User: The target is the addiction module HigA family antidote from Pseudomonadota.

Target sequence: MSNSLIIKTITEDTTMMHSYPHPGEILKETVFTPLHLSVTDAAERLSMSRVALSRVLNGKAGISPDLALRLEKAGVSTARFWINLQANYDLWLARQHEQPSVRPLQATAA

Starting nanobody, numbered sequentially: QLQLVESGGGLVQAGGSMRLSCAASGTIGDYAMGWHRQAPGKQRELVARILGRVPIYDDSVKGRFTISRDNTKNTVYLQMNSLKVEDTAVYYCAALNLLTADDPNKFDYWGQGTQVTVSS

Backbone model:
């Protein structure tokens, strides 16, 4: 038996465990709460349905590139900030699941 | 040009608690604030950040450390509980302007750091 210690811990149920905040919560707490925005009024100003905006703020939908651009036009950070924030969450979520075996693409160039 | 100054570091026994403070030279309401640390021979790593009132923690400190901010005092804090020897590092305060940033992971302003040493 090898003396090598291999410690692998994979947790498969992580998005609802509060380890990483949904981008919608960040949007709510950095923009809506400080400005005292109503969802109805903000949705109208962002040219989107109240239901669509509510889903984002409640963590039921991501921040789309369209929404990121509208937030930038509305003067709240940059579109790239929101896109990257969503990407951070999406990548963190994907890391909570074990990936299948993958072979290197570069090794085929020999 | 925001300047950040950390304080509160020092020597503490494992299992103990310590609170770090970071004083900013100006208003921080529009900034995400964060704490990073760098242990000897290691790369600097994120410990915690706070965007508005929303904290994000590295898994190694979650449940033990608490980031908080007082915008009226232009100060951010890191309460560190249940300290371990592996928490020994220089701790840096950092800030990111939420109005202009493109990358929520790339902090623009940094303090000089405060040493935290956890003895066994």
């Amino acid at each position: 038996m090898s003396n090598s210690l291999i410690i692998k811990t994979i947790t498969e149920d992580t998005t609802m465990m509060h380890s990483y905040p949904h981008p919608g919560e960040i949007l709510k707490e950095t923009v809506f709460t400080p400005l005292h925005l109503s969802v109805t009024d903000a949705a109208e100003r962002l040219s989107m349905s109240r239901v669509a905006l509510s889903r984002v703020l409640n963590g039921k939908a991501g921040i789309s590139p369209d929404l990121a651009l509208r937030l930038e036009k509305a003067g709240v950070s940059t579109a790239r900030f929101w896109i990257n924030l969503q990407a951070n969450y999406d990548l963190w979520l994907a890391r909570q699941h074990e990936q299948p075996s993958v072979r290197p693409l570069q090794a085929t160039a020999a | 040009q925001l300047q950040l100054v950390e304080s509160g570091g020092g020597l503490v026994q494992a299992g103990g608690s310590m609170r770090l403070s970071c004083a900013a030279s100006g208003t921080i309401g529009d900034y995400a604030m964060g704490w990073h640390r760098q242990a000897p021979g290691k790369q600097r790593e994120l410990v915690a950040r706070i965007l508005g009132r929303v904290p994000i923690y590295d898994d190694s400190v979650k449940g033990r450390f608490t980031i908080s901010r007082d915008n009226t005092k232009n100060t951010v804090y890191l309460q560190m509980n249940s300290l371990k020897v592996e928490d020994t590092a220089v701790y840096y305060c950092a800030a990111l302007n939420l109005l202009t940033a493109d990358d929520p992971n790339k902090f623009d302003y940094w303090g000089q750091g405060t040493q935290v040493t956890v003895s066994s």

All structures and binding effects here are computed rather than measured.

The first trial is p.Leu51Asp in CDR2, where leucine rests against target Ile26. What happens?

Advisor: It is predicted to weaken binding greatly, and no reliable pose emerges. Burying a carboxylate beside a hydrophobic side chain probably costs too much hydration.

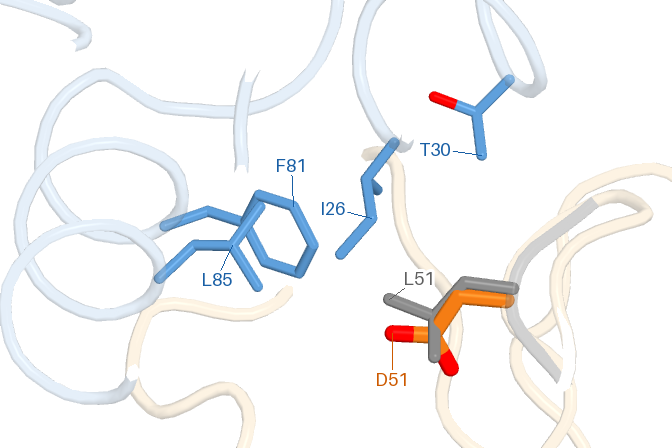
p.Leu51Asp overlaid on the parent's pose, with the old side chain gray, the new orange, and target Ile26, Thr30, Phe81 and Leu85 blue. Dashes in these pictures mark polar contacts in a single prediction; the description keeps to bonds found in a majority of the models.

User: What about p.Leu98Tyr, p.Leu99Gln and p.Pro104Tyr in CDR3? Leu98 meets target Phe81 and Ser77, Leu99 grazes target Ser77 and Thr78, and Pro104 lies against target Phe81, Asn84 and Leu85.

Advisor: Together they give a large predicted loss. The new contacts are uncertain; the bulky tyrosines may crowd the surface around target Phe81.

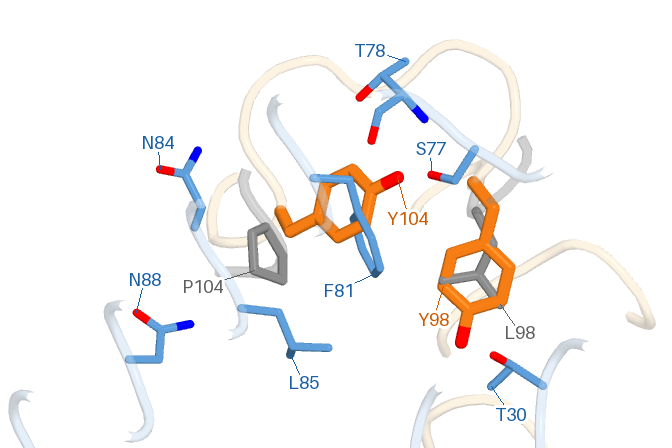
p.Pro104Tyr and p.Leu98Tyr overlaid on the parent's pose near target Ser77, Phe81 and Leu85.

User: And p.Gly52Ser and p.Val54His in CDR2, with p.Pro104Asn? Gly52 skims target Glu29 and Thr30, Val54 covers target Pro21, Glu25, Ile26 and Glu29, and Pro104 adjoins target Phe81.

Advisor: This set is predicted to be strongly deleterious, with no dependable pose. Polar groups may be poor substitutes for compact, nonpolar valine and proline.

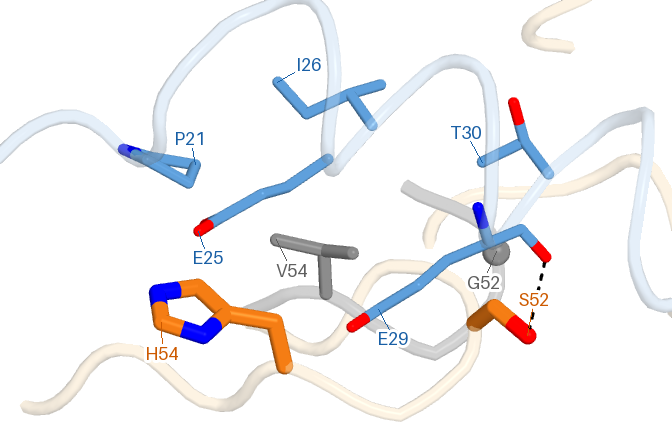
p.Val54His and p.Gly52Ser beside target Pro21, Ile26 and Glu29.

User: How do p.Leu51Ser and p.Val54Pro fare? Both original residues touch target Ile26.

Advisor: Binding is predicted to weaken sharply, and the binder cannot be placed reliably. Serine offers less hydrophobic surface, and proline may distort CDR2.

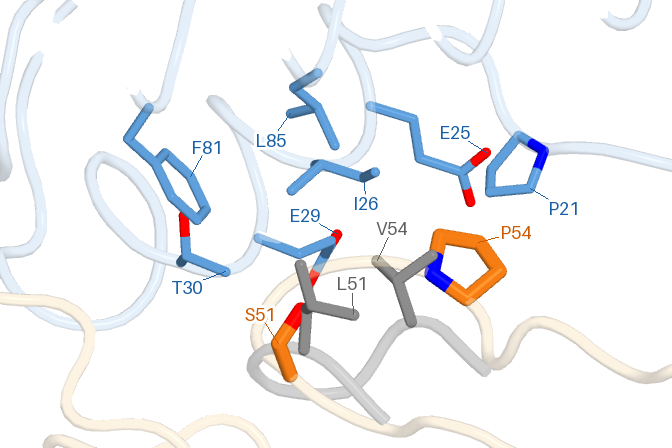
p.Val54Pro and p.Leu51Ser overlaid on the parent's pose near target Pro21, Ile26 and Phe81.

User: Next are p.Val54Met and p.Thr100Gln. Val54 sits against target Pro21 and Ile26, while Thr100 in CDR3 brushes target Thr78.

Advisor: The pair is predicted to be deleterious. Its pose is unresolved, but long, flexible methionine might fit less neatly than branched valine.

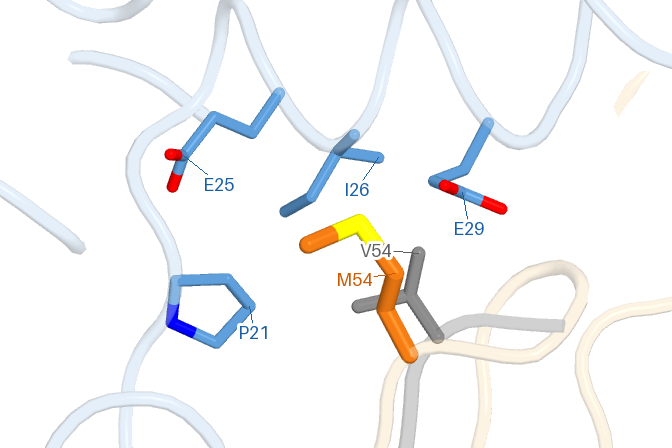
p.Val54Met among target Pro21, Glu25, Ile26 and Glu29.

User: What of p.Arg53Gly and p.Asp102Arg? Arg53 in CDR2 forms a salt bridge with target Glu29. Asp102 in CDR3 lies against target Arg80 and hydrogen-bonds to target Thr78, Phe81 and Asn84.

Advisor: The predicted loss is large, leaving no trustworthy pose. Charge is a plausible cause: one replacement removes a salt bridge, and the other puts a positive group near target Arg80.

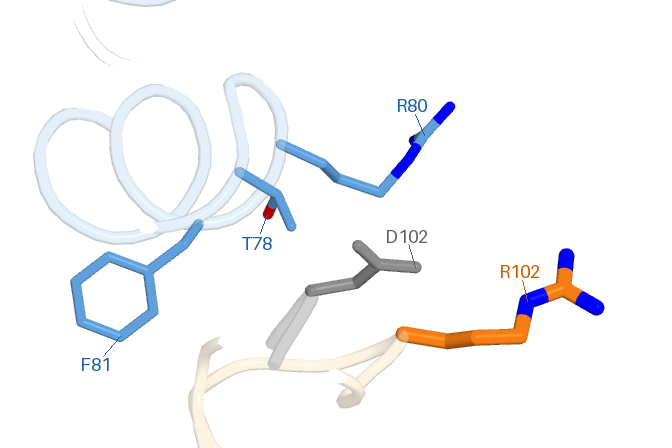
p.Asp102Arg overlaid on the parent's pose beside target Thr78, Arg80 and Phe81.

User: What does p.Leu51Phe do at the contact with target Ile26?

Advisor: It is predicted to strengthen binding, and this design becomes the parent. Phe51 reaches both target Ile26 and Phe81, while framework Lys62 gains contact with target His18. The larger aromatic side chain probably bridges the two hydrophobic residues better.

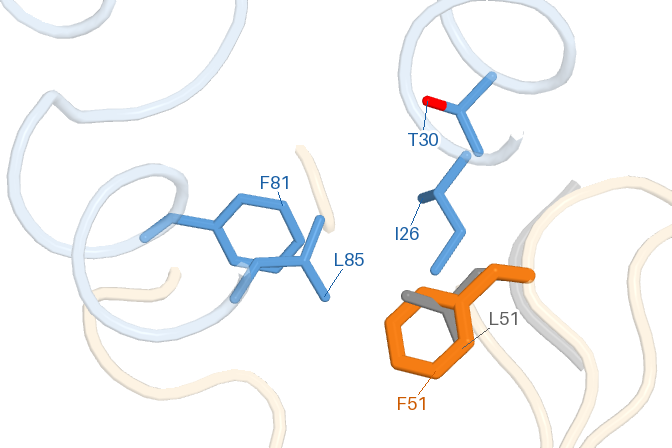
p.Leu51Phe with target Ile26, Thr30, Phe81 and Leu85.

User: Now consider p.Val54Ile, p.Ile56Asn and p.Asp102Glu. Val54 touches target Pro21, Glu25 and Glu29; Ile56 in CDR2 touches target Tyr20 and Pro21; Asp102 engages target Thr78, Arg80, Phe81 and Asn84.

Advisor: They bring a predicted gain, and all three enter the parent. Ile54 keeps valine's partners, and Asn56 meets target Met17 and Pro21 and bonds to the backbone of target Ser19. Glu102 retains the backbone bonds but trades its hydrogen bond to target Thr78 for packing.

The pose moves: Arg53 adds a backbone bond to target Glu29, Ala101 takes over from Phe51 against target Phe81, and Asn105 releases target Asn88. Keeping branching at 54 and charge at 102 while adding reach may help, but no single replacement can be credited.

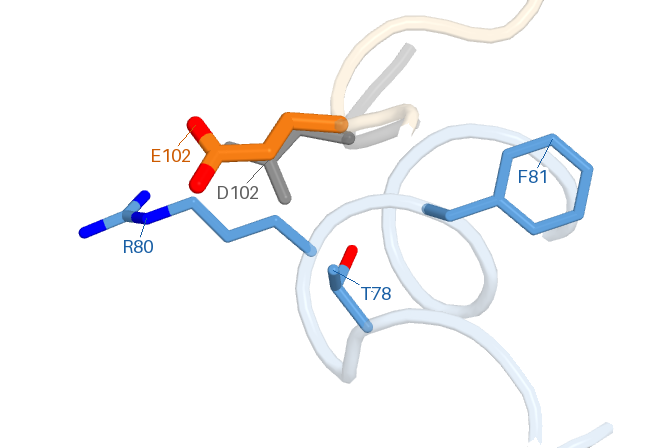
p.Asp102Glu near target Thr78, Arg80 and Phe81, with the earlier binder overlaid on the new pose.

User: How about p.Asn56Val and p.Tyr57Val in CDR2? Asn56 bonds to target Ser19, and Tyr57 pairs backbone to backbone with target His18.

Advisor: They are predicted to weaken binding greatly. In an altered pose, Val56 touches only target Pro21 and Val57 has no stable partner. Losing both hydrogen bonds together may loosen this edge.

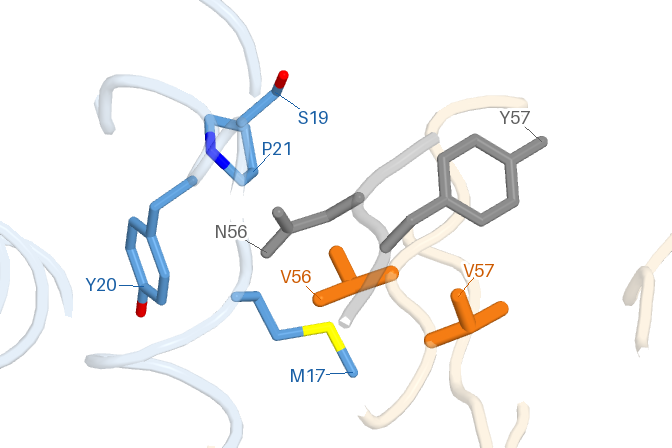
p.Asn56Val and p.Tyr57Val beside target Met17, Ser19, Tyr20 and Pro21.

User: What follows from p.Pro104Gly alone, where the ring meets target Phe81, Asn84 and Leu85?

Advisor: A predicted loss. The binder shifts, and Gly104 only grazes target Phe81. Glycine probably sacrifices both packing surface and loop rigidity.

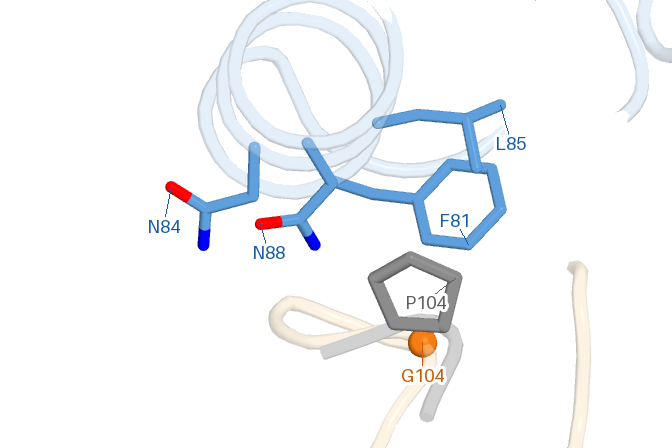
p.Pro104Gly facing target Phe81, Asn84 and Leu85.

User: And p.Pro104Asp at that same patch, with p.Arg49Asn? Arg49 in CDR2 touches target Thr14 and hydrogen-bonds to target Tyr20.

Advisor: The combination is predicted to be highly deleterious. As the pose changes, Asn49 disengages and Asp104 merely brushes target Asn84. Lys62 loses target His18, and Glu102 loses target Thr78. Aspartate probably suits proline's largely nonpolar site poorly, though its effect is not isolated.

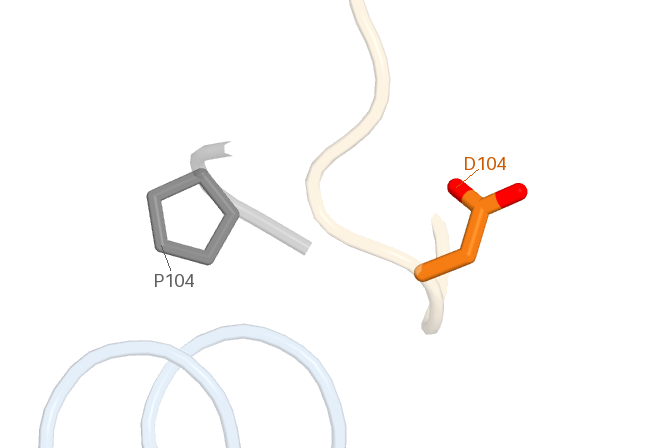
p.Pro104Asp, with the earlier binder overlaid on the new pose and no target residue near enough to draw.

User: What about p.Asn105Ser in CDR3? In the parent, Asn105 hydrogen-bonds to target Thr14 and the backbone of target Glu12.

Advisor: Binding is predicted to weaken. Ser105 bonds to target Asn88 instead, in a shifted pose, perhaps because the shorter side chain cannot span the amide's partners.

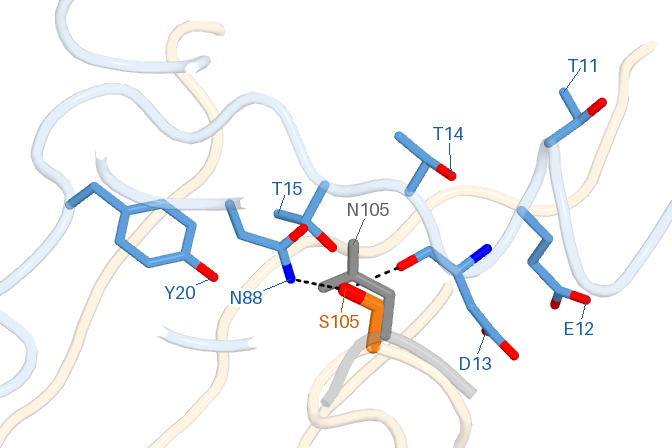
p.Asn105Ser with target Glu12, Thr14 and Asn88.

User: Take p.Gly52Arg with p.Phe107Gln. Gly52 skims target Glu29 and Thr30, while Phe107 in CDR3 has no lasting target contact.

Advisor: A large loss is predicted. Arg52 makes only glancing contacts and Gln107 no steady ones. The binder moves, losing hydrogen bonds to target Tyr20 and Glu29 and packing against target Thr30. Position 52 may need glycine's flexibility, or Phe107 may support CDR3 internally.

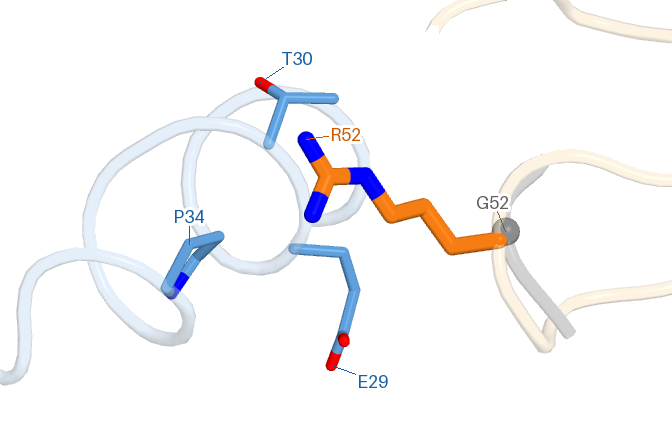
p.Gly52Arg near target Glu29, Thr30 and Pro34, with the earlier binder overlaid on the new pose.

User: How does p.Pro104Leu fare against target Phe81, Asn84 and Leu85, proline's partners?

Advisor: It is predicted to be severely deleterious, and no convincing pose is found. Hydrophobicity alone seems insufficient; proline's compact shape and backbone constraint probably matter.

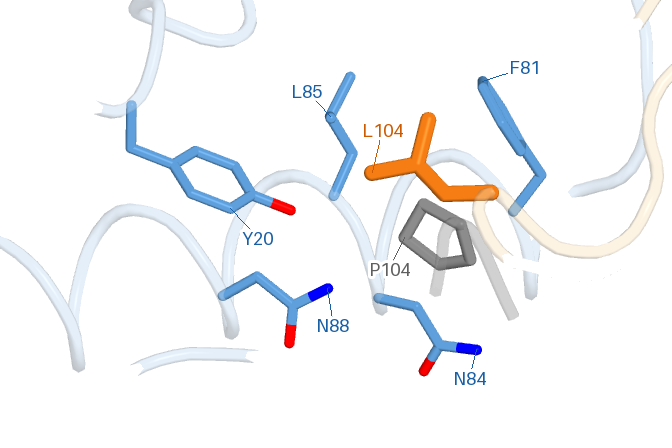
p.Pro104Leu beside target Phe81, Asn84 and Leu85.

User: Next come p.Phe51Leu, p.Asn105Asp and p.Phe107Tyr. Phe51 touches target Ile26, Asn105 bonds to target Glu12 and Thr14, and Phe107 has no steady partner.

Advisor: They are predicted to weaken binding markedly. Leu51 keeps target Ile26, Asp105 bonds to target Tyr20 and Asn88, and Tyr107 stays unengaged. The pose shifts, and Arg53 loses its backbone bond to target Glu29. Giving up the favorable phenylalanine at 51 probably contributes.

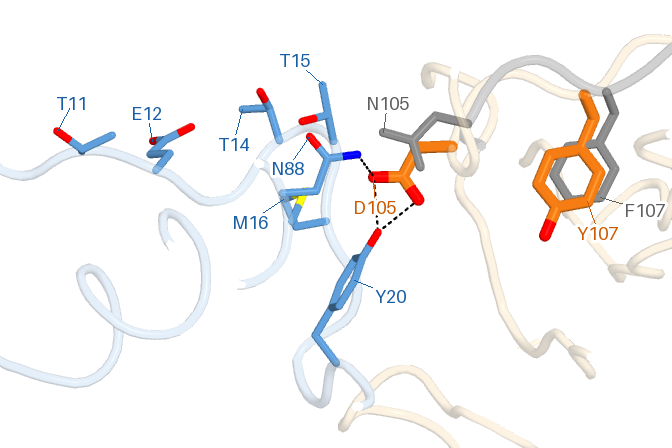
p.Asn105Asp and p.Phe107Tyr with target Glu12, Thr14, Tyr20 and Asn88.

User: And p.Lys106Tyr in CDR3, where lysine just reaches target Thr11?

Advisor: It is predicted to be neutral, so the parent stays. Tyr106 rests on target Thr9, a contact that apparently adds little.

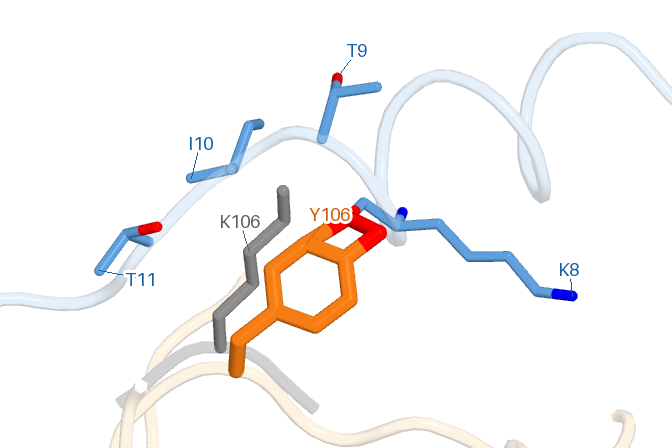
p.Lys106Tyr alongside target Thr9 and Thr11.

User: What about p.Gly52Pro and p.Leu96Val? Gly52 lightly touches target Glu29 and Thr30, and Leu96 in CDR3 grazes target Phe81.

Advisor: The result is a large predicted loss. Pro52 settles against target Thr30, while Val96 disengages. The repositioned binder gains contacts with target Thr14, Pro21 and Asn84 but loses others with target Tyr20, Thr30 and Phe81. Proline may force an unsuitable turn in CDR2.

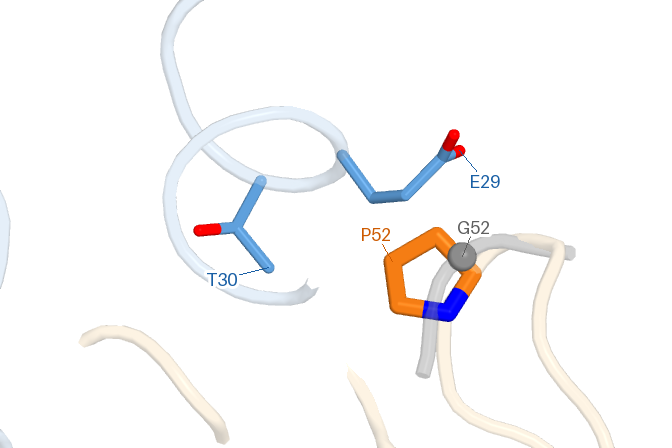
p.Gly52Pro next to target Glu29 and Thr30.

User: How do p.Arg49Gln and p.Leu99His fare? Arg49 contacts target Thr14 and Tyr20, and Leu99 brushes target Ser77.

Advisor: The pair is predicted to be beneficial, and both join the parent. Gln49 has no persistent target contact, His99 skims target Ser77 and Thr78, and a shift brings Asn56 against target Tyr20. These contacts do not clearly explain the gain.

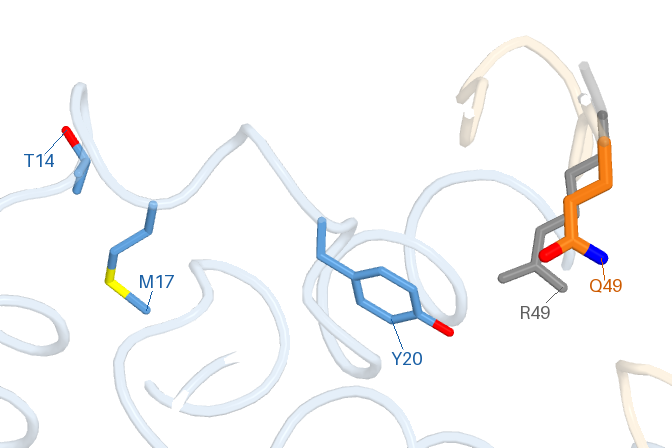
p.Arg49Gln with target Thr14, Met17 and Tyr20.

User: What of p.Asn56Tyr and p.Asn105His? Asn56 now lies against target Tyr20 and Pro21, while Asn105 only grazes target Asn88.

Advisor: Predicted binding is essentially unchanged, so neither is kept. Tyr56 retains the same partners, and His105 packs against and hydrogen-bonds to target Tyr20. That bond may only repay the cost of displacing water.

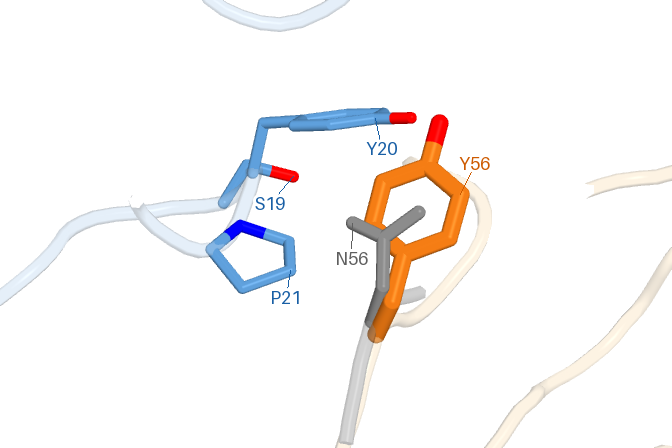
p.Asn56Tyr beside target Ser19, Tyr20 and Pro21.

User: Which design is best overall?

Advisor: The one carrying p.Arg49Gln, p.Leu51Phe, p.Val54Ile, p.Ile56Asn, p.Leu99His and p.Asp102Glu. It has a confidently modelled interface and a large predicted gain over the start.

Its sequence: QLQLVESGGGLVQAGGSMRLSCAASGTIGDYAMGWHRQAPGKQRELVAQIFGRIPNYDDSVKGRFTISRDNTKNTVYLQMNSLKVEDTAVYYCAALNLHTAEDPNKFDYWGQGTQVTVSS

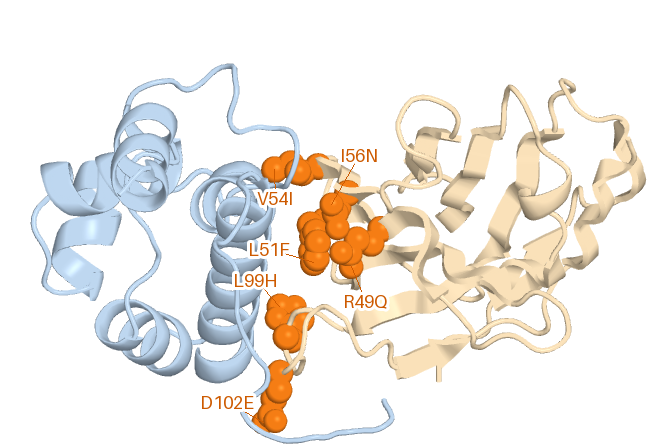
The final complex, with the target pale blue, the binder pale orange and side chains differing from the start as orange spheres.

User: What does this target want from a binder?

Advisor: The predictions favor close nonpolar packing with complementary charges alongside. In CDR2, that means aromatic Phe51 across target Ile26 and Phe81, branched Ile54 against target Pro21 and Ile26, and positive Arg53 paired with target Glu29. Position 56 accepts several side chains against target Tyr20 and Pro21.

In CDR3, they favor Leu98 against target Thr30 and Phe81, an acidic residue at 102 beside target Arg80, and proline at 104 against target Phe81, Asn84 and Leu85. The backbones of binder residues 98, 101 and 102 supply hydrogen bonds to target Ser77, Thr78, Phe81 and Asn84, so loop shape probably matters too.

The predictions argue against aspartate at 51, serine at 105 and replacing Pro104. Replacing Gly52 or disrupting the charges at 53 and 102 also looks unfavorable, although that evidence comes only from combined replacements.